# Fitting a minibinder to FlaF

This site on FlaF, a flagellar protein from Alphaproteobacteria, poses a problem of mixed chemistry. Its helices expose nonpolar side chains among many acidic ones, so a binder has to cover the greasy surface without stranding charges away from water.

Target sequence: MAQKDPISVIASSAGDDAFALTEAAVALSRALATADKPALAAALEGNFQLWVGIRTLVSRSDNPLPQDVKDNLIRLSQYTAQKTFELHDGVDEDTVESLINTNLQIAEGLLEGQAKLT

Starting 65-residue minibinder: LSRIVRRAIRIYRLLRRIYRIIRAQLRDPDLPREDARRNREIIRFLRKLIPEMAEFIAEQIAKEQ

This is the structural model for those sequences.
């Protein structure tokens, strides 16, 4: 039976995946805008867990994504983990902004190009 | 506009697009039941989050005036 839904990397659909990425970006953006250090720590942890989940799902043998997309998402997961660790030594607003932009870029890609069947 | 405001507008537009896509998927009679439940949950969150984001954008613009 053919599956009509777009390819998902986190959840059941590209829309769900884009939502999860965007929600994490909102939490980071709000924490940055308010200079709320506990909120930023929570948002960083949530974003880290999201990207661990992404890496797990794209690493599954039954994940249908093209290998170059899987490799890119794994690379971004490693980048996210590294930058989250670096922020433990001191908040760098440019680094937090990079994490936000990474999430938004992937979310937009899921909805624009990568959400459509090739 | 400031970087903060531009990013908030980008997020706002993205949330509205996600909302439209998630709602449109519910019109597909072949959508699995678990996917439909998840879509309805996301819609509930977006109905709260989208107005909150609009208010945040308005507040940030007012701060920068």
């Amino acid at each position: 039976m053919a599956q009509k839904d777009p390819i998902s990397v986190i959840a059941s659909s590209a829309g769900d995946d884009a939502f999860a990425l965007t929600e994490a970006a909102v939490a980071l953006s709000r924490a940055l805008a308010t200079a709320d250090k506990p909120a930023l720590a929570a948002a960083l942890e949530g974003n880290f867990q999201l990207w661990v989940g992404i890496r797990t799902l794209v690493s599954r043998s039954d994940n249908p994504l093209p290998q170059d997309v899987k490799d890119n998402l794994i690379r971004l997961s490693q980048y996210t983990a590294q930058k989250t660790f670096e922020l433990h030594d001191g908040v760098d607003e440019d680094t937090v902004e990079s994490l936000i932009n990474t999430n938004l870029q992937i979310a937009e890609g899921l909805l624009e190009g990568q959400a459509k069947l090739t | 506009l400031s970087r903060i405001v531009r990013r908030a507008i980008r997020i706002y537009r993205l949330l509205r697009r996600i909302y439209r896509i998630i709602r449109a998927q519910l019109r597909d009679p072949d959508l699995p039941r678990e996917d439909a439940r998840r879509n309805r949950e996301i819609i509930r969150f977006l109905r709260k989050l989208i107005p909150e984001m609009a208010e945040f954008i308005a507040e940030q613009i007012a701060k920068e005036q």

Each mutant is built on the running best, initially this starting design, and compared with it. All structures and outcomes here are predicted rather than measured, and real binding may differ.

## 1. L46V

Q: What does L46V mean for target engagement?

A: Probably weaker engagement. Valine, on the binder's second helix, still touches target Phe19 as leucine does, but binder Met53 and Phe56 lose their contacts with target Val26 and Ala33. The shorter, branched side chain may shift how this helix sits.

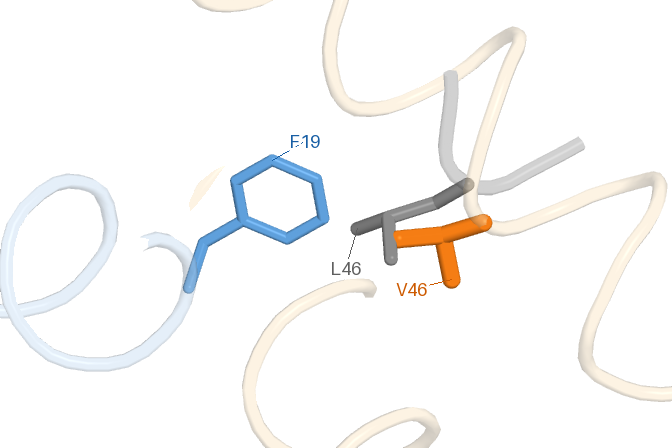
L46V beside target Phe19, with the old side chain gray, the new one orange and the target's residues blue. Here and below, any dashes link polar atoms that lie close in one sampled model; the discussion ignores those that don't recur across predictions.

## 2. R7E

Q: Does R7E give FlaF a stronger partner than the running best?

A: No, a far weaker one is predicted. Arg7, on the binder's first helix, hydrogen-bonds to target Ser29, pairs with Glu97 and rests against Ile100. The mutant cannot be placed reliably, perhaps because its glutamate repels Glu97.

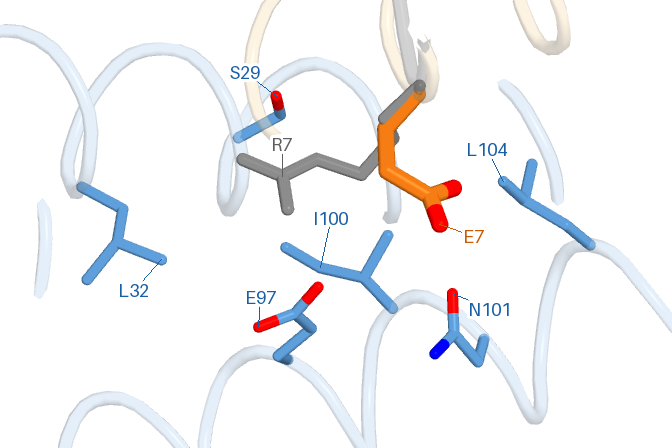
R7E laid onto the earlier pose, near target Ser29, Glu97 and Ile100.

## 3. I21F and D35Q

Q: What would you expect from I21F with D35Q?

A: Expect much stronger binding. Binder Phe21 keeps isoleucine's contact with target Leu111 and adds Ala14 and Gly15, small residues that plausibly leave room for a ring. Binder position 35 switches its hydrogen bond from target Ser12 to Asp16, which suits an amide better than another acid. Either mutation could be responsible, and both carry forward.

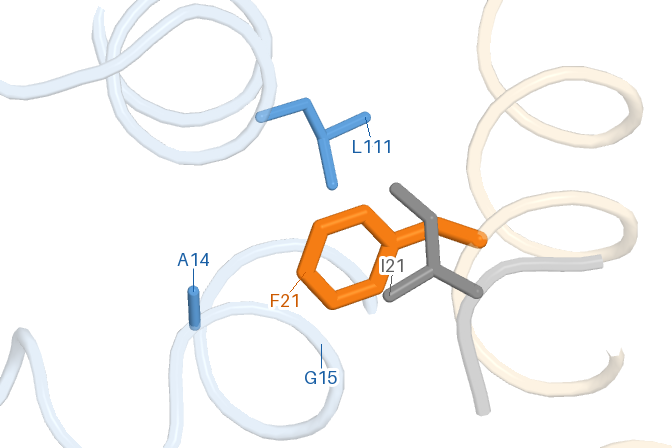
I21F beside target Ala14, Gly15 and Leu111.

## 4. R3M and L14A

Q: How do R3M and L14A affect engagement?

A: They probably weaken it greatly, and no dependable binding position emerges. In the running best, Arg3 forms salt bridges with target Glu93 and Asp94, while binder Leu14 nestles against target Thr22, Leu104 and Glu108. The lost charge, the lost bulk or both could matter.

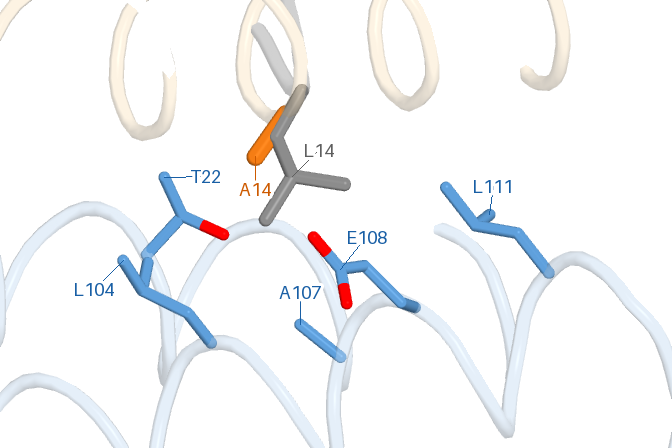
L14A laid onto the earlier pose, near target Thr22, Leu104 and Glu108.

## 5. R7T

Q: Does R7T make a stronger partner?

A: Yes, a stronger one is predicted, and it becomes the running best. Threonine gives up arginine's bond to target Ser29, trades the Glu97 salt bridge for a hydrogen bond and still touches Ile100. Binder Arg3, Ile4 and Ile11 gain packing against target Asp94, Ala33 and Ala25 respectively, suggesting that a compact, neutral residue lets the helix settle.

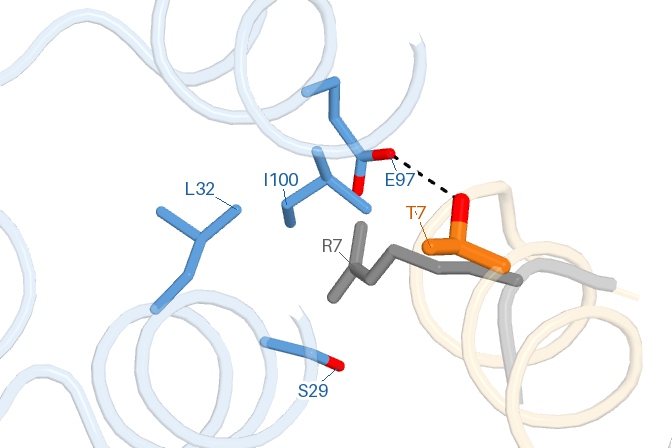
R7T beside target Ser29, Glu97 and Ile100.

## 6. A8L

Q: What should we expect from A8L?

A: Stronger binding, probably. Ala8, on the binder's first helix, only grazes target Ser29, whereas leucine is long enough to lean on it. Binder Ile4 also reaches Ser29, and binder Arg3 gains a salt bridge to target Glu97. Leucine seems to fill a gap, and it carries forward.

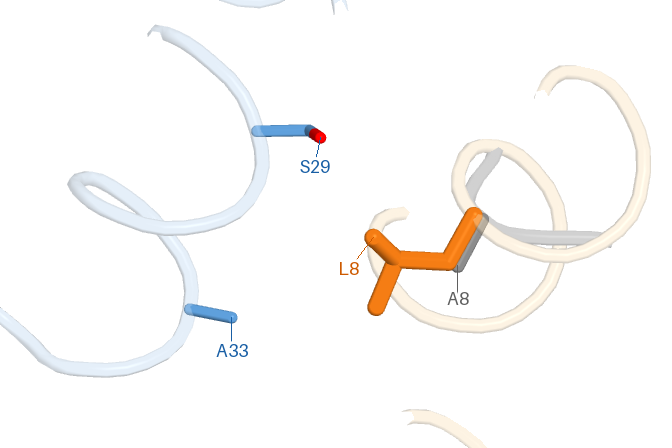
A8L beside target Ser29 and Ala33.

## 7. L8M and L14M

Q: What do L8M and L14M do to engagement?

A: Probably little, so both leucines stay. Binder position 8 moves from target Ser29 to Ala33, while binder Met14 keeps leucine's partners and adds target Ala107. Flexible, nonpolar methionine looks like a fair substitute.

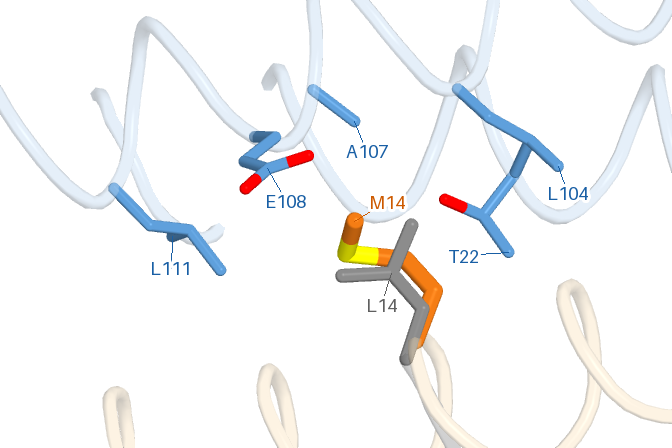
L14M among target Thr22, Leu104, Ala107 and Glu108.

## 8. R17E and I42V

Q: Do R17E and I42V give FlaF a stronger partner?

A: No, an equivalent one is predicted, and neither is kept. Binder position 17 loses its salt bridge to target Glu112 but still touches Leu111. Binder position 42 lets go of target Asp16 but retains Phe19. The surviving nonpolar contacts may be the ones that count.

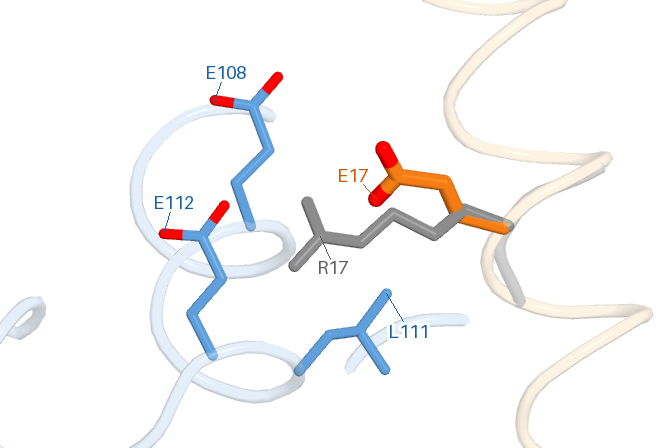
R17E beside target Leu111 and Glu112.

## 9. L14H and I42L

Q: What would you expect with L14H and I42L?

A: Expect much weaker binding, with no trustworthy placement on FlaF. Polar histidine may fit poorly where leucine meets target Thr22 and Leu104. However, reshaping binder position 42, which sits against target Asp16 and Phe19 in the running best, could contribute too.

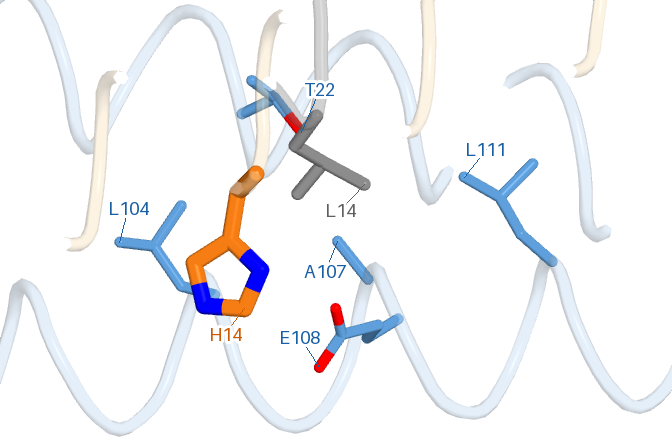
L14H among target Thr22, Leu104 and Glu108.

## 10. I11V and D28G

Q: What follows for engagement from I11V and D28G?

A: Probably no change, so the running best stands. Binder position 11 keeps target Leu104 and swaps Ala25 for Val26, one nonpolar neighbor for another. Position 28, in a binder loop, has no lasting target contact either way.

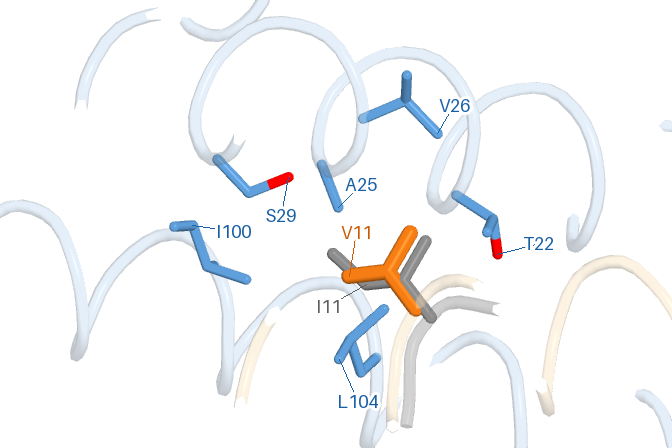
I11V beside target Ala25, Val26 and Leu104.

## 11. F56Y

Q: Is the F56Y mutant a stronger partner?

A: No, it is predicted to be far weaker. Phe56, on the binder's second helix, lies across target Arg30, Ala33 and Thr34, but tyrosine keeps only Ala33. Binder Arg3 and Ile4 lose contacts too. The added hydroxyl may be hard to accommodate, unsettling this end of the interface.

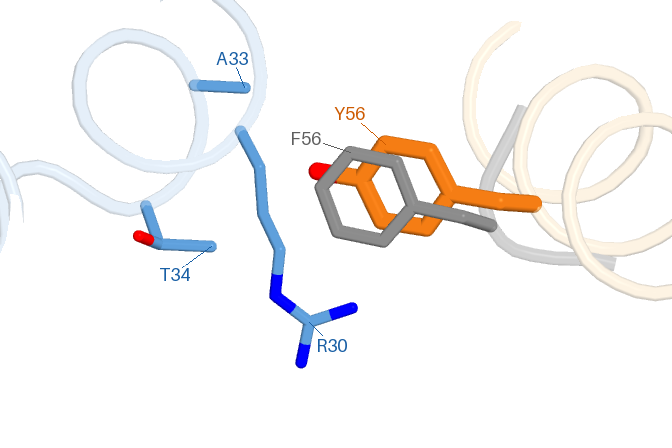
F56Y beside target Arg30, Ala33 and Thr34.

## 12. L14R and F21S

Q: How should the binder fare with L14R and F21S?

A: Much weaker binding is likely, and its position on FlaF becomes uncertain. Arginine would bring a charge into leucine's spot against target Leu104, while serine removes the ring covering target Ala14, Gly15 and Leu111. Their effects cannot be separated here.

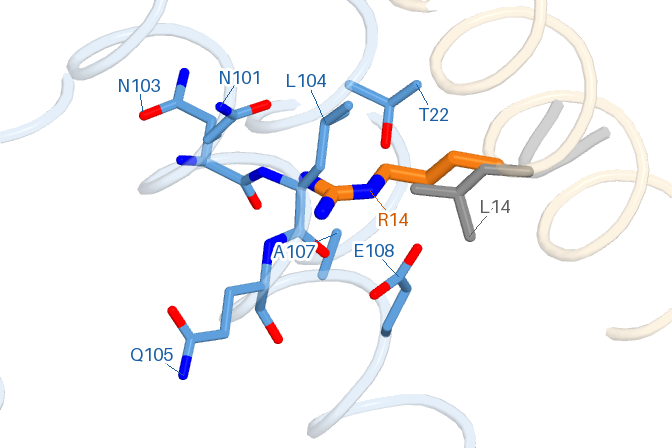
L14R laid onto the earlier pose, near target Thr22, Leu104 and Glu108.

## 13. R38G

Q: What does R38G mean for engagement?

A: Probably no change, and it is not kept. Arg38, on the binder's second helix, only brushes target Asp16 and Phe19, and glycine makes no stable contact. Binder Gln35 also loses its hydrogen bond to Asp16, at no apparent cost.

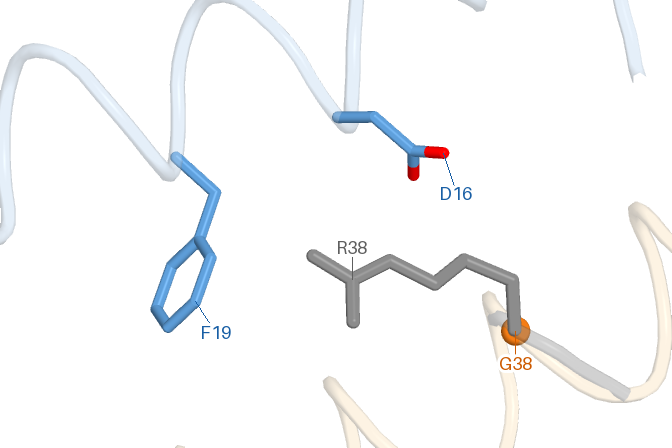
R38G near target Asp16 and Phe19.

## 14. I18V and L49V

Q: Do I18V and L49V make a stronger partner?

A: No, the prediction is a much weaker one. Binder position 18 keeps target Ala18 and Phe19 but loses Thr22 and Leu111, and binder position 49 no longer reaches target Val26. Trimming both helices seems to thin the nonpolar packing, though either cut could dominate.

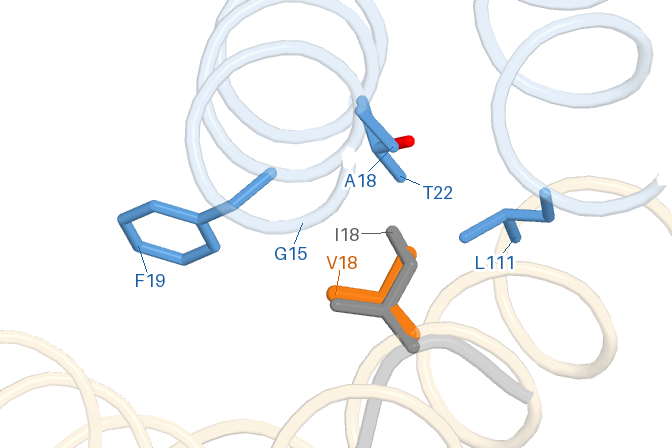
I18V among target Ala18, Phe19, Thr22 and Leu111.

## 15. R10G

Q: What would you expect from R10G?

A: Expect roughly unchanged binding, so arginine stays. Binder Arg10 hydrogen-bonds to target Asn101, lies against Leu104 and pairs with Glu108, while glycine does none of this. The contacts do not explain the tolerance.

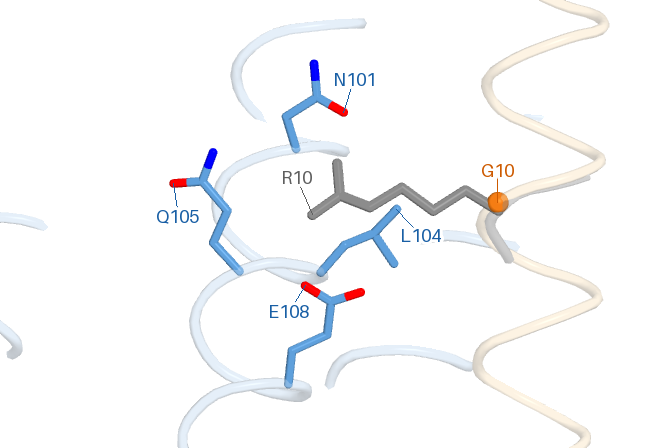
R10G near target Asn101, Leu104 and Glu108.

## 16. L8S

Q: How does L8S affect engagement?

A: It probably weakens it sharply. Unlike leucine, serine scarcely reaches target Ser29, and binder Ile4 and Ile11 lose their contacts with target Ser29 and Ala25. Since alanine also trails leucine, this position seems to need nonpolar bulk.

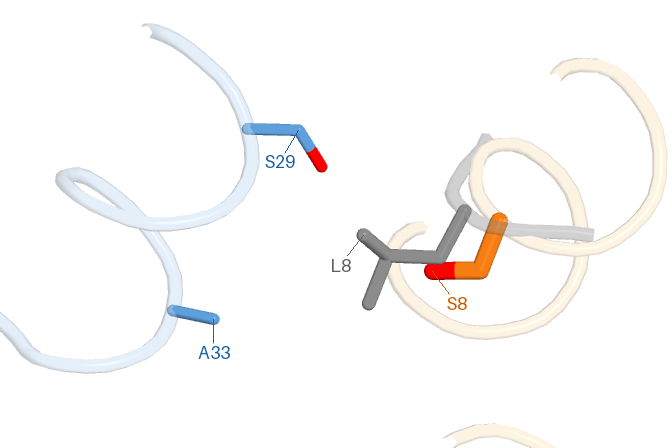
L8S beside target Ser29 and Ala33.

## 17. P32D

Q: Does P32D give FlaF a stronger partner?

A: No, a comparable one is predicted, and proline stays. Neither residue keeps a hold on the target from this binder loop, which may explain the indifference.

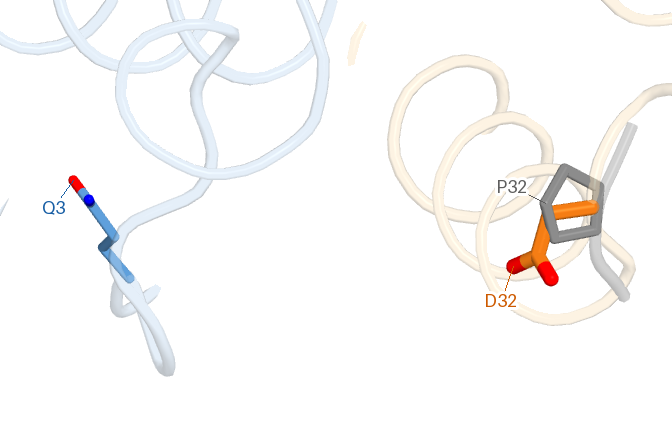
P32D shown with target Gln3.

## 18. R38E

Q: What should we expect from R38E?

A: Expect about the same binding, leaving the running best in place. Where arginine skims target Asp16 and Phe19, glutamate sets a like charge near Asp16. Water may screen the repulsion at this lightly engaged position.

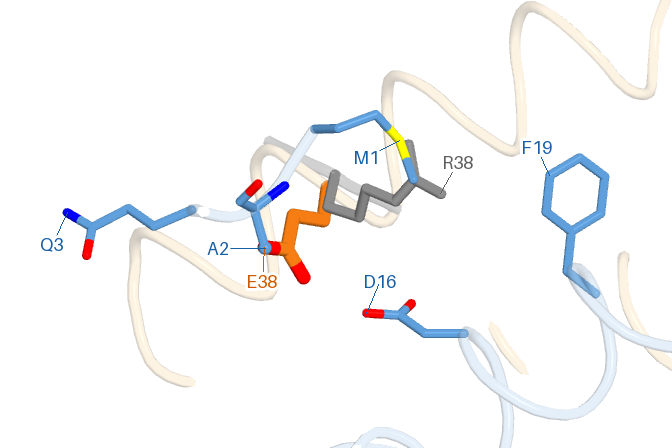
R38E shown with target Gln3, Asp16 and Phe19.

## What FlaF wants from a binder

The overall best carries R7T, A8L, I21F and D35Q. It has a confidently modelled interface and is predicted to bind far better than the start.

Final sequence: LSRIVRTLIRIYRLLRRIYRFIRAQLRDPDLPREQARRNREIIRFLRKLIPEMAEFIAEQIAKEQ

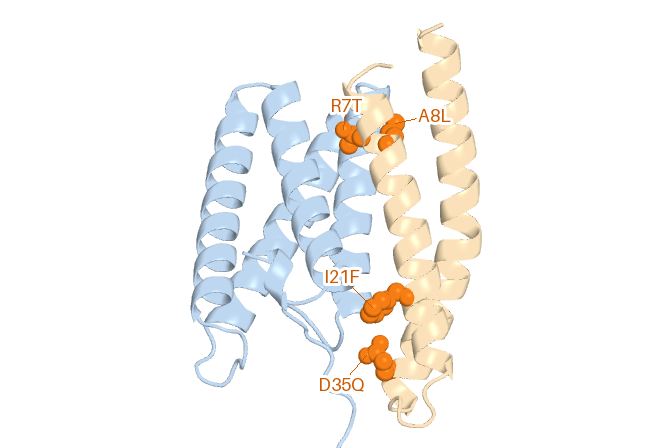
The final complex, with the target pale blue, the binder pale orange and side chains that differ from the start as orange spheres.

The predictions favor a broad nonpolar face. On the binder's first helix, that means leucine or perhaps methionine at 8 and 14, facing target Ser29 and Leu104 respectively, and Ile18 and Phe21 around target Leu111. On its second helix, Leu46, Leu49 and Phe56 cover target Phe19, Val26 and Ala33. The evidence for binder positions 14, 18, 21 and 49 comes only from paired mutations.

Near target Glu97, the predictions prefer compact, neutral threonine at binder position 7 over arginine, and strongly disfavor glutamate. They also argue against shrinking the nonpolar anchors or making them polar, even by one hydroxyl at 56. Binder arginines 10, 17 and 38 and loop positions 28 and 32 look more forgiving, so close nonpolar fit appears to deserve attention before extra salt bridges.